Researcher: The target is a reverse transcriptase RNase H-like domain-containing protein from Phytophthora.

Target sequence: LAYPDYGLPFKLTTDASKTGLGAVLSQDQGKGDQPIAYASKVNNPTVAKYSISELECLAVVWAVRLFRPHLYGRKFTIVTDHVALKWLMTTKEPAGRLHRWALTLQEFDFEVVYRPGRENQVADALSR

Starting antibody Fv, numbered sequentially along each chain: VH: QVQLVQSGAEVKETGESLNISCKVSGNSSNFHDISWVRQMPGNGLEWMGRIDDIDLEPNYRPSFQGHVTISADKSTSTAYLQWRSLKASDTAMYYCAREGPVYVGGLLYTNAFDIWGQGTMVTVSS VL: EIVMTQSPLTLPVTPGAPASISCRSSQSLVNGSGLTLLDWYLQKPGQSPQLLIYLASNRASGVPDRFSGSGSGTDFTLKISRVEAEDVGVYYCMQTASDPDFGQGTRLEIK

Here is the predicted structure of the unmutated complex.
């Protein structure tokens, strides 16, 4: 694992499954993208019943909260293989938990890069 | 060092309301999912329900649904267990417990209870 | 609800001797990722429970290596290689494959 360089932009890569969430915090420090930190979460039975679209959004919300000290106040990139995050961020009046997730993400300054699941293999492995 | 600090012991009568608290010390990042566990006198441990850290949505064991309310205030990092009308059978020790991180090749959050509060004894006389 | 059955319910042990506590679940505790969702706790007299073992076999931080957990599926064992006076208390297994359920507890006593 590399030490964080707060003079360089961070990348947050997430994925989700029915059984878990995964996240990798990384930076390109001059030799290609290098992991700074990673984490996994086992979903409890209530969360495991969420739709896969909801789980992908939850993985992002969970990860930005977890890595808040690295990410808050800085522009960063979120890499995900699911378009539901884009929908969540553009919905004007979401209800319930989706509303709370959108409010949480609005505290952060990021851009989203969609990547196919094959390119997301480290985060996918962590979610399993 | 993270601690879960519960409110003090309570002596109540049947039919009274009660709100007990569980404060997570340190910064707000230490606040994870919080569960409540009952231990009736001379008995084992019984999970009552949890409050979700992200959504603040409670989940209850069905036998406690409708009898207690679980909630949290993120601004104070405090979880609550509330009764609107106590019964004598509510006499018990009540623990809060956190689902916390573990390290297995990296940071892993499981549903294990890594940190427990000191307990709140509730005595309900009829 | 998953029924968790512990045996024995009371376990008197000579100091320095090994101890073994069994826990059986009514359903498999293995999730879709292959993790075994069983934890062990110790409640010493007058104290809150404390985590000993998570995911069937992993020791929690600060737990001595004389404690070990094993098992998968429905049959689980907690072993203490050399029982010490400080190990006295009630041991609980807990499943998290569904809403949490505890076993009924095993009281470890020094003879």
């Amino acid at each position: 694992l590399a030490y964080p360089d707060y003079g360089l932009p961070f990348k947050l890569t997430t994925d989700a499954s029915k059984t878990g969430l995964g996240a990798v915090l990384s930076q390109d420090q001059g030799k290609g993208d290098q992991p700074i930190a990673y984490a996994s979460k086992v979903n409890n039975p209530t969360v495991a019943k969420y739709s896969i679209s909801e789980l992908e959004c939850l993985a992002v919300v969970w990860a930005v909260r977890l890595f808040r000290p690295h990410l808050y106040g800085r522009k960063f990139t979120i890499v995900t293989d699911h378009v539901a995050l884009k929908w969540l961020m553009t919905t004007k009046e979401p209800a319930g938990r989706l509303h709370r997730w959108a409010l949480t993400l609005q505290e952060f300054d990021f851009e989203v890069v969609y990547r196919p699941g094959r390119e997301n293999q480290v985060a996918d492995a962590l979610s399993r | 060092q993270v601690q879960l600090v519960q409110s003090g012991a309570e002596v109540k009568e049947t039919g009274e309301s009660l709100n007990i608290s569980c404060k997570v010390s340190g910064n707000s990042s230490n606040f994870h999912d919080i569960s409540w566990v009952r231990q009736m006198p001379g008995n084992g441990l019984e999970w009552m329900g949890r409050i979700d850290d992200i959504d603040l949505e409670p989940n209850y064991r069905p036998s406690f649904q409708g009898h207690v309310t679980i909630s949290a205030d993120k601004s104070t990092s405090t979880a609550y267990l509330q009764w609107r009308s106590l019964k004598a059978s509510d006499t018990a020790m009540y623990y809060c417990a956190r689902e916390g991180p573990v390290y297995v090749g990296g940071l892993l959050y499981t549903n294990a209870f890594d940190i427990w509060g000191q307990g709140t004894m509730v005595t309900v006389s009829s | 609800e998953i029924v968790m059955t512990q045996s024995p319910l009371t376990l008197p042990v000579t100091p320095g001797a090994p101890a073994s506590i069994s826990c059986r679940s009514s359903q498999s505790l293995v999730n879709g990722s292959g993790l075994t969702l069983l934890d062990w706790y110790l409640q010493k007299p007058g104290q809150s429970p404390q985590l000993l073992i998570y995911l069937a076999s992993n020791r929690a931080s600060g737990v001595p290596d004389r404690f070990s957990g094993s098992g998968s599926g429905t049959d689980f064992t907690l072993k203490i290689s050399r029982v010490e006076a400080e190990d006295v208390g009630v041991y609980y297994c807990m499943q998290t494959a569904s809403d949490p359920d505890f076993g009924q507890g095993t009281r470890l006593e020094i003879k």

Modeller: Every structure and binding outcome here is a prediction from modelled complexes, not a measurement.

Researcher: VL Ala60Phe changes a CDR-L2 residue with no consistent target contact. Does it improve predicted recognition?

Modeller: No, predicted recognition is far worse than for the starting design. No reliable binding arrangement emerges, so the contacts don't explain the loss.

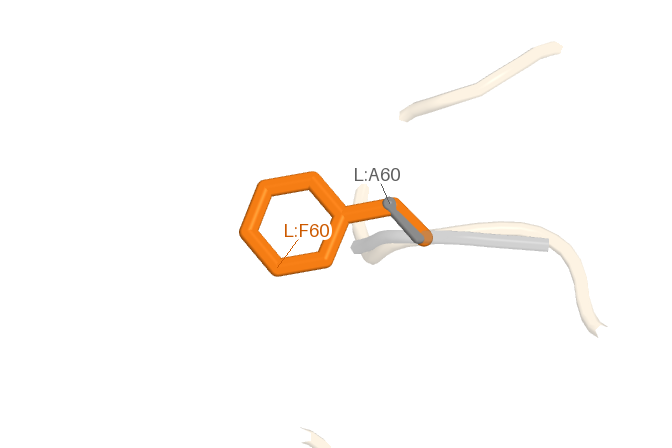
VL Ala60Phe is overlaid on the earlier pose, old side chain gray and new orange, with no target residue (otherwise blue) close enough to draw. Only one of the repeated predictions is pictured each time, with dashes for its possible hydrogen bonds; the discussion ignores those that don't recur across predictions.

Researcher: Take VH Gly106Phe, Leu108Ile and Asn111Gln in CDR-H3. The glycine has no regular partner, the leucine rests on target Ser40, and the asparagine meets target Asn44. Does this variant hold on as well?

Modeller: No, it is predicted to hold on far less well, and its placement is uncertain. Added bulk or altered branching may disturb the loop, but no single mutation can be blamed.

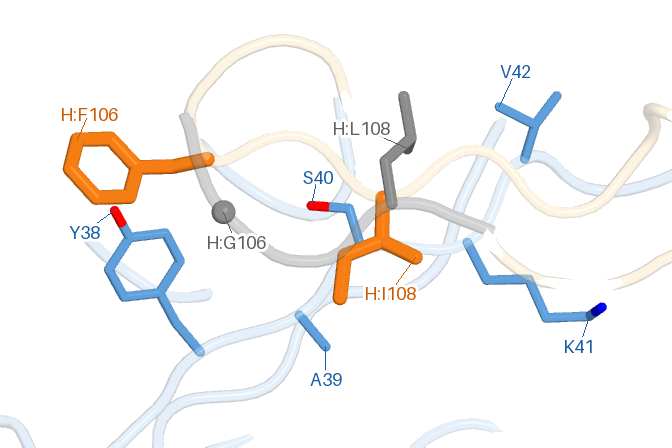
VH Leu108Ile and Gly106Phe are overlaid on the earlier pose beside target Tyr38 through Val42.

Researcher: In CDR-H2, VH Ile54 lies against target Leu58, Trp62 and Arg65. VH Tyr109 makes backbone hydrogen bonds with target Ser40 and Val42 and touches Lys41, Trp62 and Leu66. VL Thr96 grazes target Pro45. My claim is that VH Ile54Asp and Tyr109Lys with VL Thr96Ala make a better binder. Agree or disagree?

Modeller: Disagree; predicted binding is far worse, with no dependable pose. Placing charges against a largely hydrophobic patch is a plausible cause.

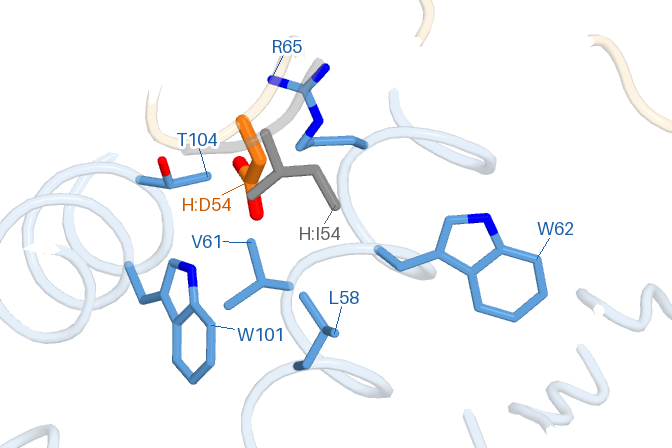
VH Ile54Asp is overlaid on the earlier pose near target Leu58, Trp62 and Arg65.

Researcher: Assume VH Arg50Ser, Asn59Asp and Gly105Arg are introduced. The first two positions, in CDR-H2, touch target Asn44 and Thr46 respectively, while the glycine has no stable contact. Is binding predicted to drop?

Modeller: Yes, it is predicted to drop steeply, leaving no trustworthy pose. Losing the long arginine against Asn44 might contribute, as might the rearranged charges.

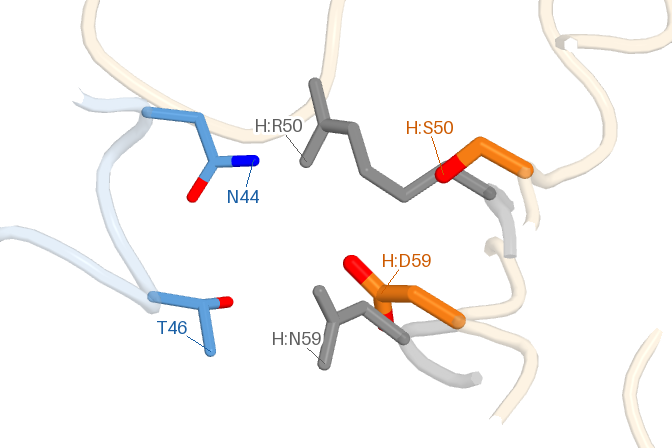
VH Asn59Asp and Arg50Ser appear with target Asn44 and Thr46.

Researcher: VH Ile54Glu, Gly105Tyr and Asn111Leu replace the isoleucine on the target's helical patch, that same glycine, and the asparagine against target Asn44. Does recognition improve?

Modeller: No, computed recognition worsens greatly, and the binding arrangement is uncertain. An acid again replaces VH Ile54, suggesting that the patch prefers a nonpolar partner, although neither variant isolates that change.

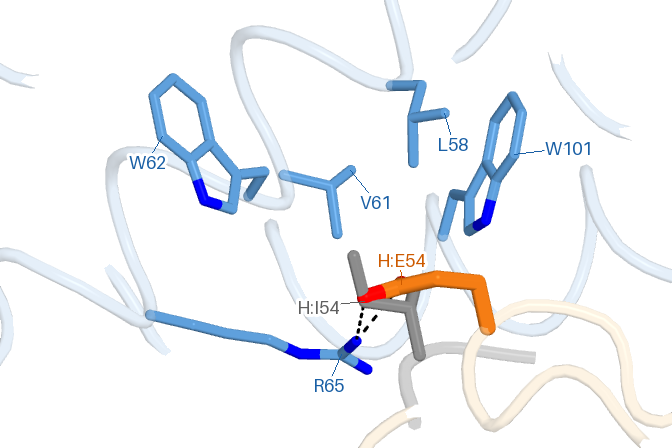
VH Ile54Glu appears with target Leu58, Trp62, Arg65 and Trp101.

Researcher: VL Leu35Phe enlarges a CDR-L1 residue that just brushes target Val42. Does this variant hold on as well as before?

Modeller: No, its predicted hold is much weaker. The phenylalanine finds no lasting contact, and VH Leu107 loses touch with target Leu66. The rigid ring may fit poorly and disturb CDR-H3 indirectly.

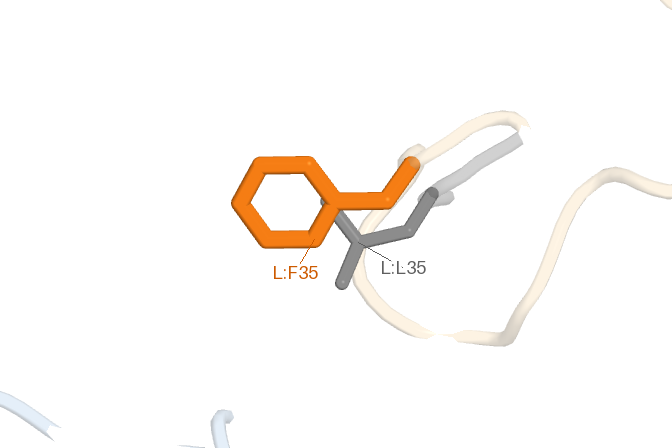
VL Leu35Phe is shown with the old binder overlaid on the new pose and no target residue close enough to draw.

Researcher: In CDR-L3, VL Asp99 only skims target Pro45. I propose that VL Asp99Trp makes a better binder. Do you agree?

Modeller: I disagree; it is predicted to bind far worse. The tryptophan does lie against Pro45, but the antibody shifts. VH Asp33 gains a salt bridge to target Lys41, and CDR-H3 gains contacts with target Tyr38. Meanwhile, VH Ile54 leaves target Arg65, and VH Leu107 loses its backbone bond to target Ser40 and its contact with Leu66. Those losses apparently outweigh the gains.

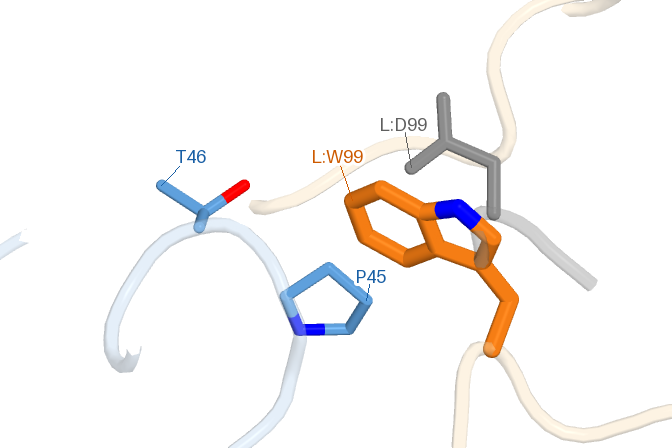
VL Asp99Trp appears with target Pro45 and Thr46.

Researcher: Suppose VH Val104Lys and Leu108Met come with VL Gly32Pro. The valine has no persistent contact, the leucine meets target Ser40, and the glycine grazes target Thr19. Is binding predicted to drop?

Modeller: Yes, a large drop is predicted. The methionine makes backbone bonds with target Tyr38 and Ser40 and touches Ala39, Leu66 and Phe67, while the proline meets target Arg128. Despite further new contacts, the shifted pose separates VH Leu107 from Ser40 and Leu66 and breaks the salt bridge between VH Glu57 and target Arg100. The methionine may be displacing its neighbour.

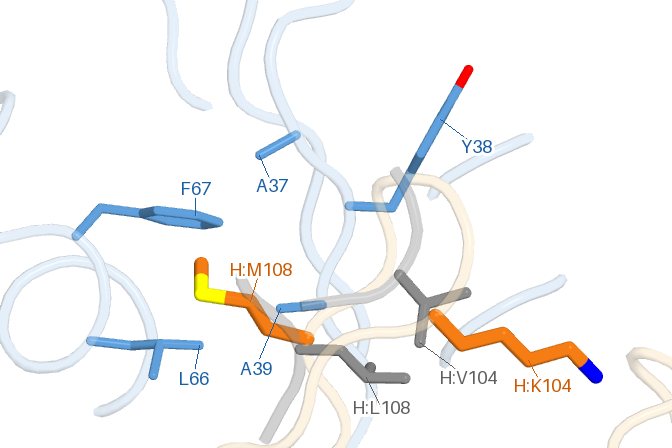
VH Leu108Met and Val104Lys appear with target Tyr38, Leu66 and Phe67, the old binder overlaid on the new pose.

Researcher: VH Tyr109Phe removes the hydroxyl from the ring against target Lys41, Trp62 and Leu66. Does it confer improved recognition?

Modeller: Yes, predicted recognition improves, and this becomes the current lead. Those contacts remain, as do the backbone bonds to target Ser40 and Val42, so contacts alone don't explain the gain. Perhaps phenylalanine avoids the cost of burying a hydroxyl that has no hydrogen-bond partner on the target.

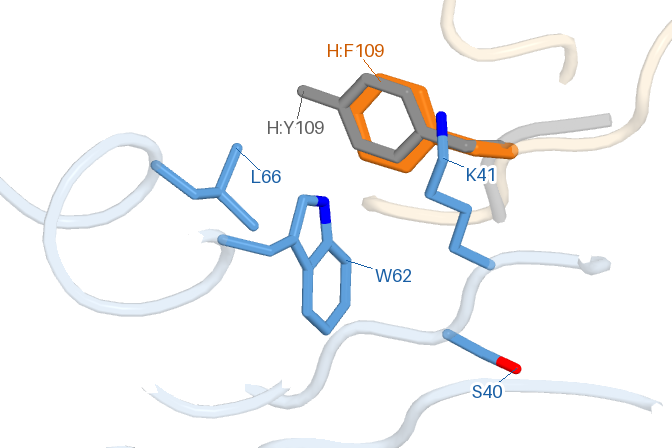
VH Tyr109Phe appears with target Ser40, Lys41, Trp62 and Leu66.

Researcher: On that lead, VH Gly106Ile adds a branched side chain where there is no regular target contact. Does it hold on as well?

Modeller: No, its modelled hold is far weaker. The isoleucine touches target Leu1, Ala37 and Tyr38, bonding to the Tyr38 backbone, but the antibody moves. Although CDR-H2 gains contacts, VH Glu57 loses target Arg100, and VH Leu107 again loses target Ser40 and Leu66. The repositioning probably costs more than the new packing provides.

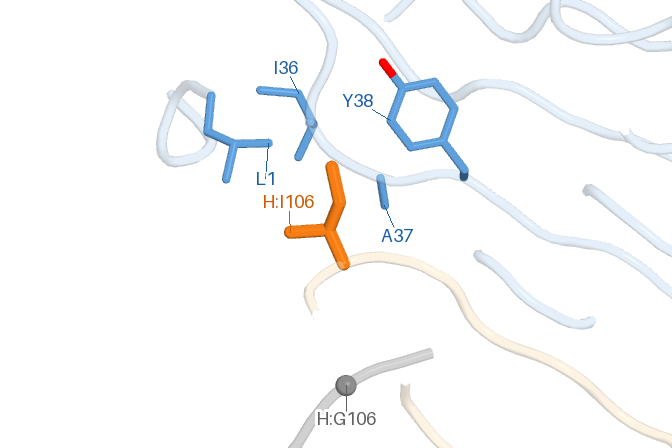
VH Gly106Ile appears with target Leu1, Ala37 and Tyr38, the old binder overlaid on the new pose.

Researcher: Now combine VH Gly106Ile with VL Gly32Pro and Leu35Lys, at CDR-L1 positions that lightly touch target Thr19 and Val42 respectively. I claim this binds better than the current lead. Agree or disagree?

Modeller: Agree, it is predicted to bind better, and all three mutations carry forward. The isoleucine rests on target Tyr38 and the proline on Thr19. The lysine lies along Val42 and hydrogen-bonds to the backbone of target Arg128, plausibly using both its hydrocarbon stem and its charged tip. VH Asn111 also gains contact with Val42, and VL Ser33 with Thr19. Since the isoleucine alone is unfavorable, the VL changes appear to help, but their individual contributions are unresolved.

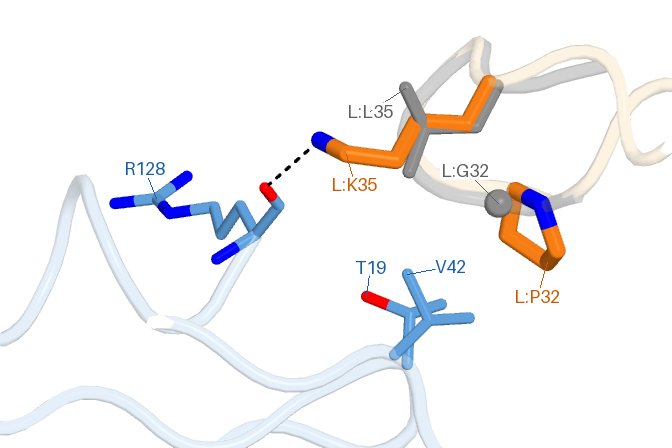
VL Leu35Lys and Gly32Pro appear with target Thr19, Val42 and Arg128.

Researcher: Assume VL Leu37Asn is added, replacing a CDR-L1 leucine that hardly reaches target Val42. Is binding predicted to drop?

Modeller: Yes, it is predicted to fall sharply. The local contact stays marginal, but VH Asp55 loses its salt bridge to target Arg100 and hydrogen bond to Trp101, touching Arg97 instead. The leucine may support the antibody's loops, though the link to this distant change is unclear.

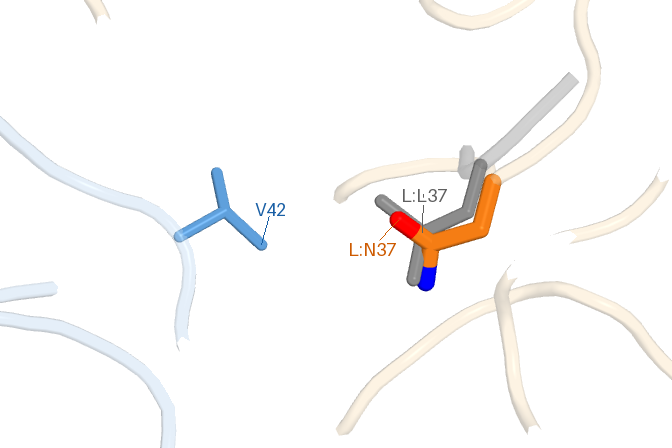
VL Leu37Asn appears with target Val42.

Researcher: In the current lead, VH Asp33 in CDR-H1 forms a salt bridge with target Lys41. Does VH Asp33Trp improve recognition?

Modeller: No, predicted recognition worsens. The tryptophan meets target Asn44, Thr46 and Val47, and VH Arg50 gains a hydrogen bond to Thr46. However, the salt bridge disappears, VH Ile54 leaves target Leu58 and Trp62, and VH Asp55 loses packing against target Arg100. Bulk seems a poor substitute for charge pairing here.

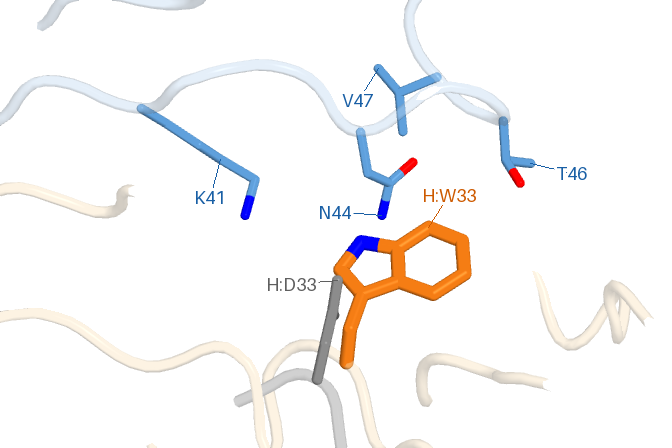
VH Asp33Trp appears with target Lys41, Asn44, Thr46 and Val47.

Researcher: Consider VH Ile106His and Leu107Tyr with VL Thr96Val. The isoleucine touches target Tyr38, and the threonine brushes target Pro45. The leucine makes backbone bonds with target Tyr38 and Ser40 and nestles against Ala39, Leu66 and Phe67. Does this variant hold on as well?

Modeller: No, it is expected to hold on far less well, and no convincing pose emerges. Tyrosine may be too large and polar for the leucine's site, but the other mutations could also matter.

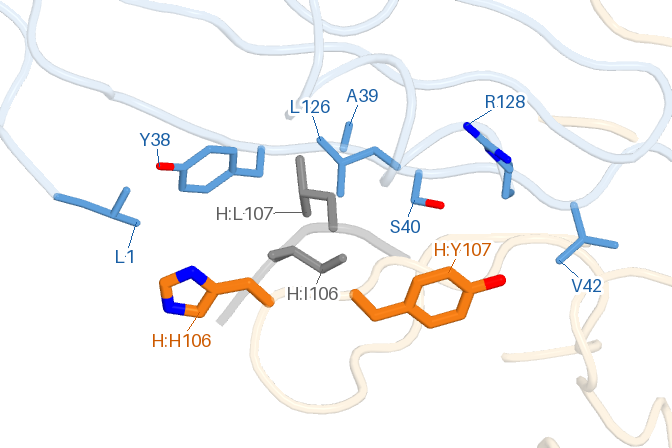
VH Leu107Tyr and Ile106His are overlaid on the earlier pose near target Tyr38, Ala39 and Ser40.

Researcher: Which design is best overall?

Modeller: The one carrying VH Gly106Ile and Tyr109Phe with VL Gly32Pro and Leu35Lys. It is predicted to bind far better than the start, with a confidently modelled interface.

Its sequence is: VH: QVQLVQSGAEVKETGESLNISCKVSGNSSNFHDISWVRQMPGNGLEWMGRIDDIDLEPNYRPSFQGHVTISADKSTSTAYLQWRSLKASDTAMYYCAREGPVYVGILLFTNAFDIWGQGTMVTVSS VL: EIVMTQSPLTLPVTPGAPASISCRSSQSLVNPSGKTLLDWYLQKPGQSPQLLIYLASNRASGVPDRFSGSGSGTDFTLKISRVEAEDVGVYYCMQTASDPDFGQGTRLEIK

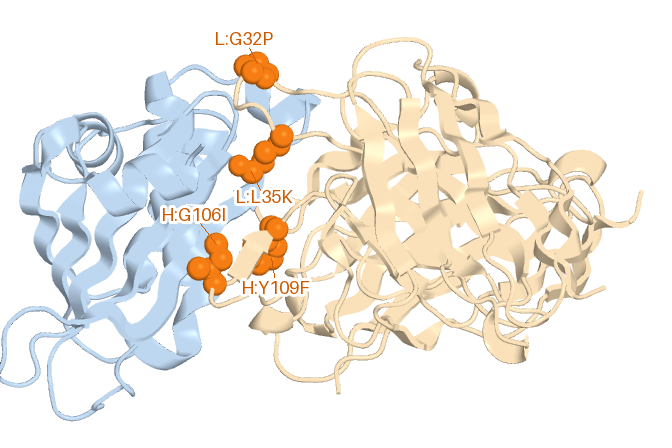
The final complex shows the target in pale blue, the binder in pale orange and the side chains that differ from the start as orange spheres.

Researcher: What does this target want from a binder?

Modeller: The predictions favor a CDR-H3 whose backbone pairs with the target strand at Tyr38, Ser40 and Val42, while nonpolar VH Leu107 and Phe109 cover the patch around target Trp62, Leu66 and Phe67. They favor keeping hydrophobic VH Ile54 against target Leu58 and Trp62, with acidic VH Asp33 facing target Lys41, VH Asp53 facing Arg65, and VH Asp55 and Glu57 facing Arg100. Branched VH Ile106 is favored in combination with VL Pro32 and the long, hydrogen-bonding VL Lys35.

The predictions argue against aromatic replacements at VH 33 and VL 35, 60 and 99, against asparagine at VL 37 and, less directly, against charges at VH 54 and 109. Above all, they favor adding contacts without pulling VH Leu107 away from target Ser40 and Leu66.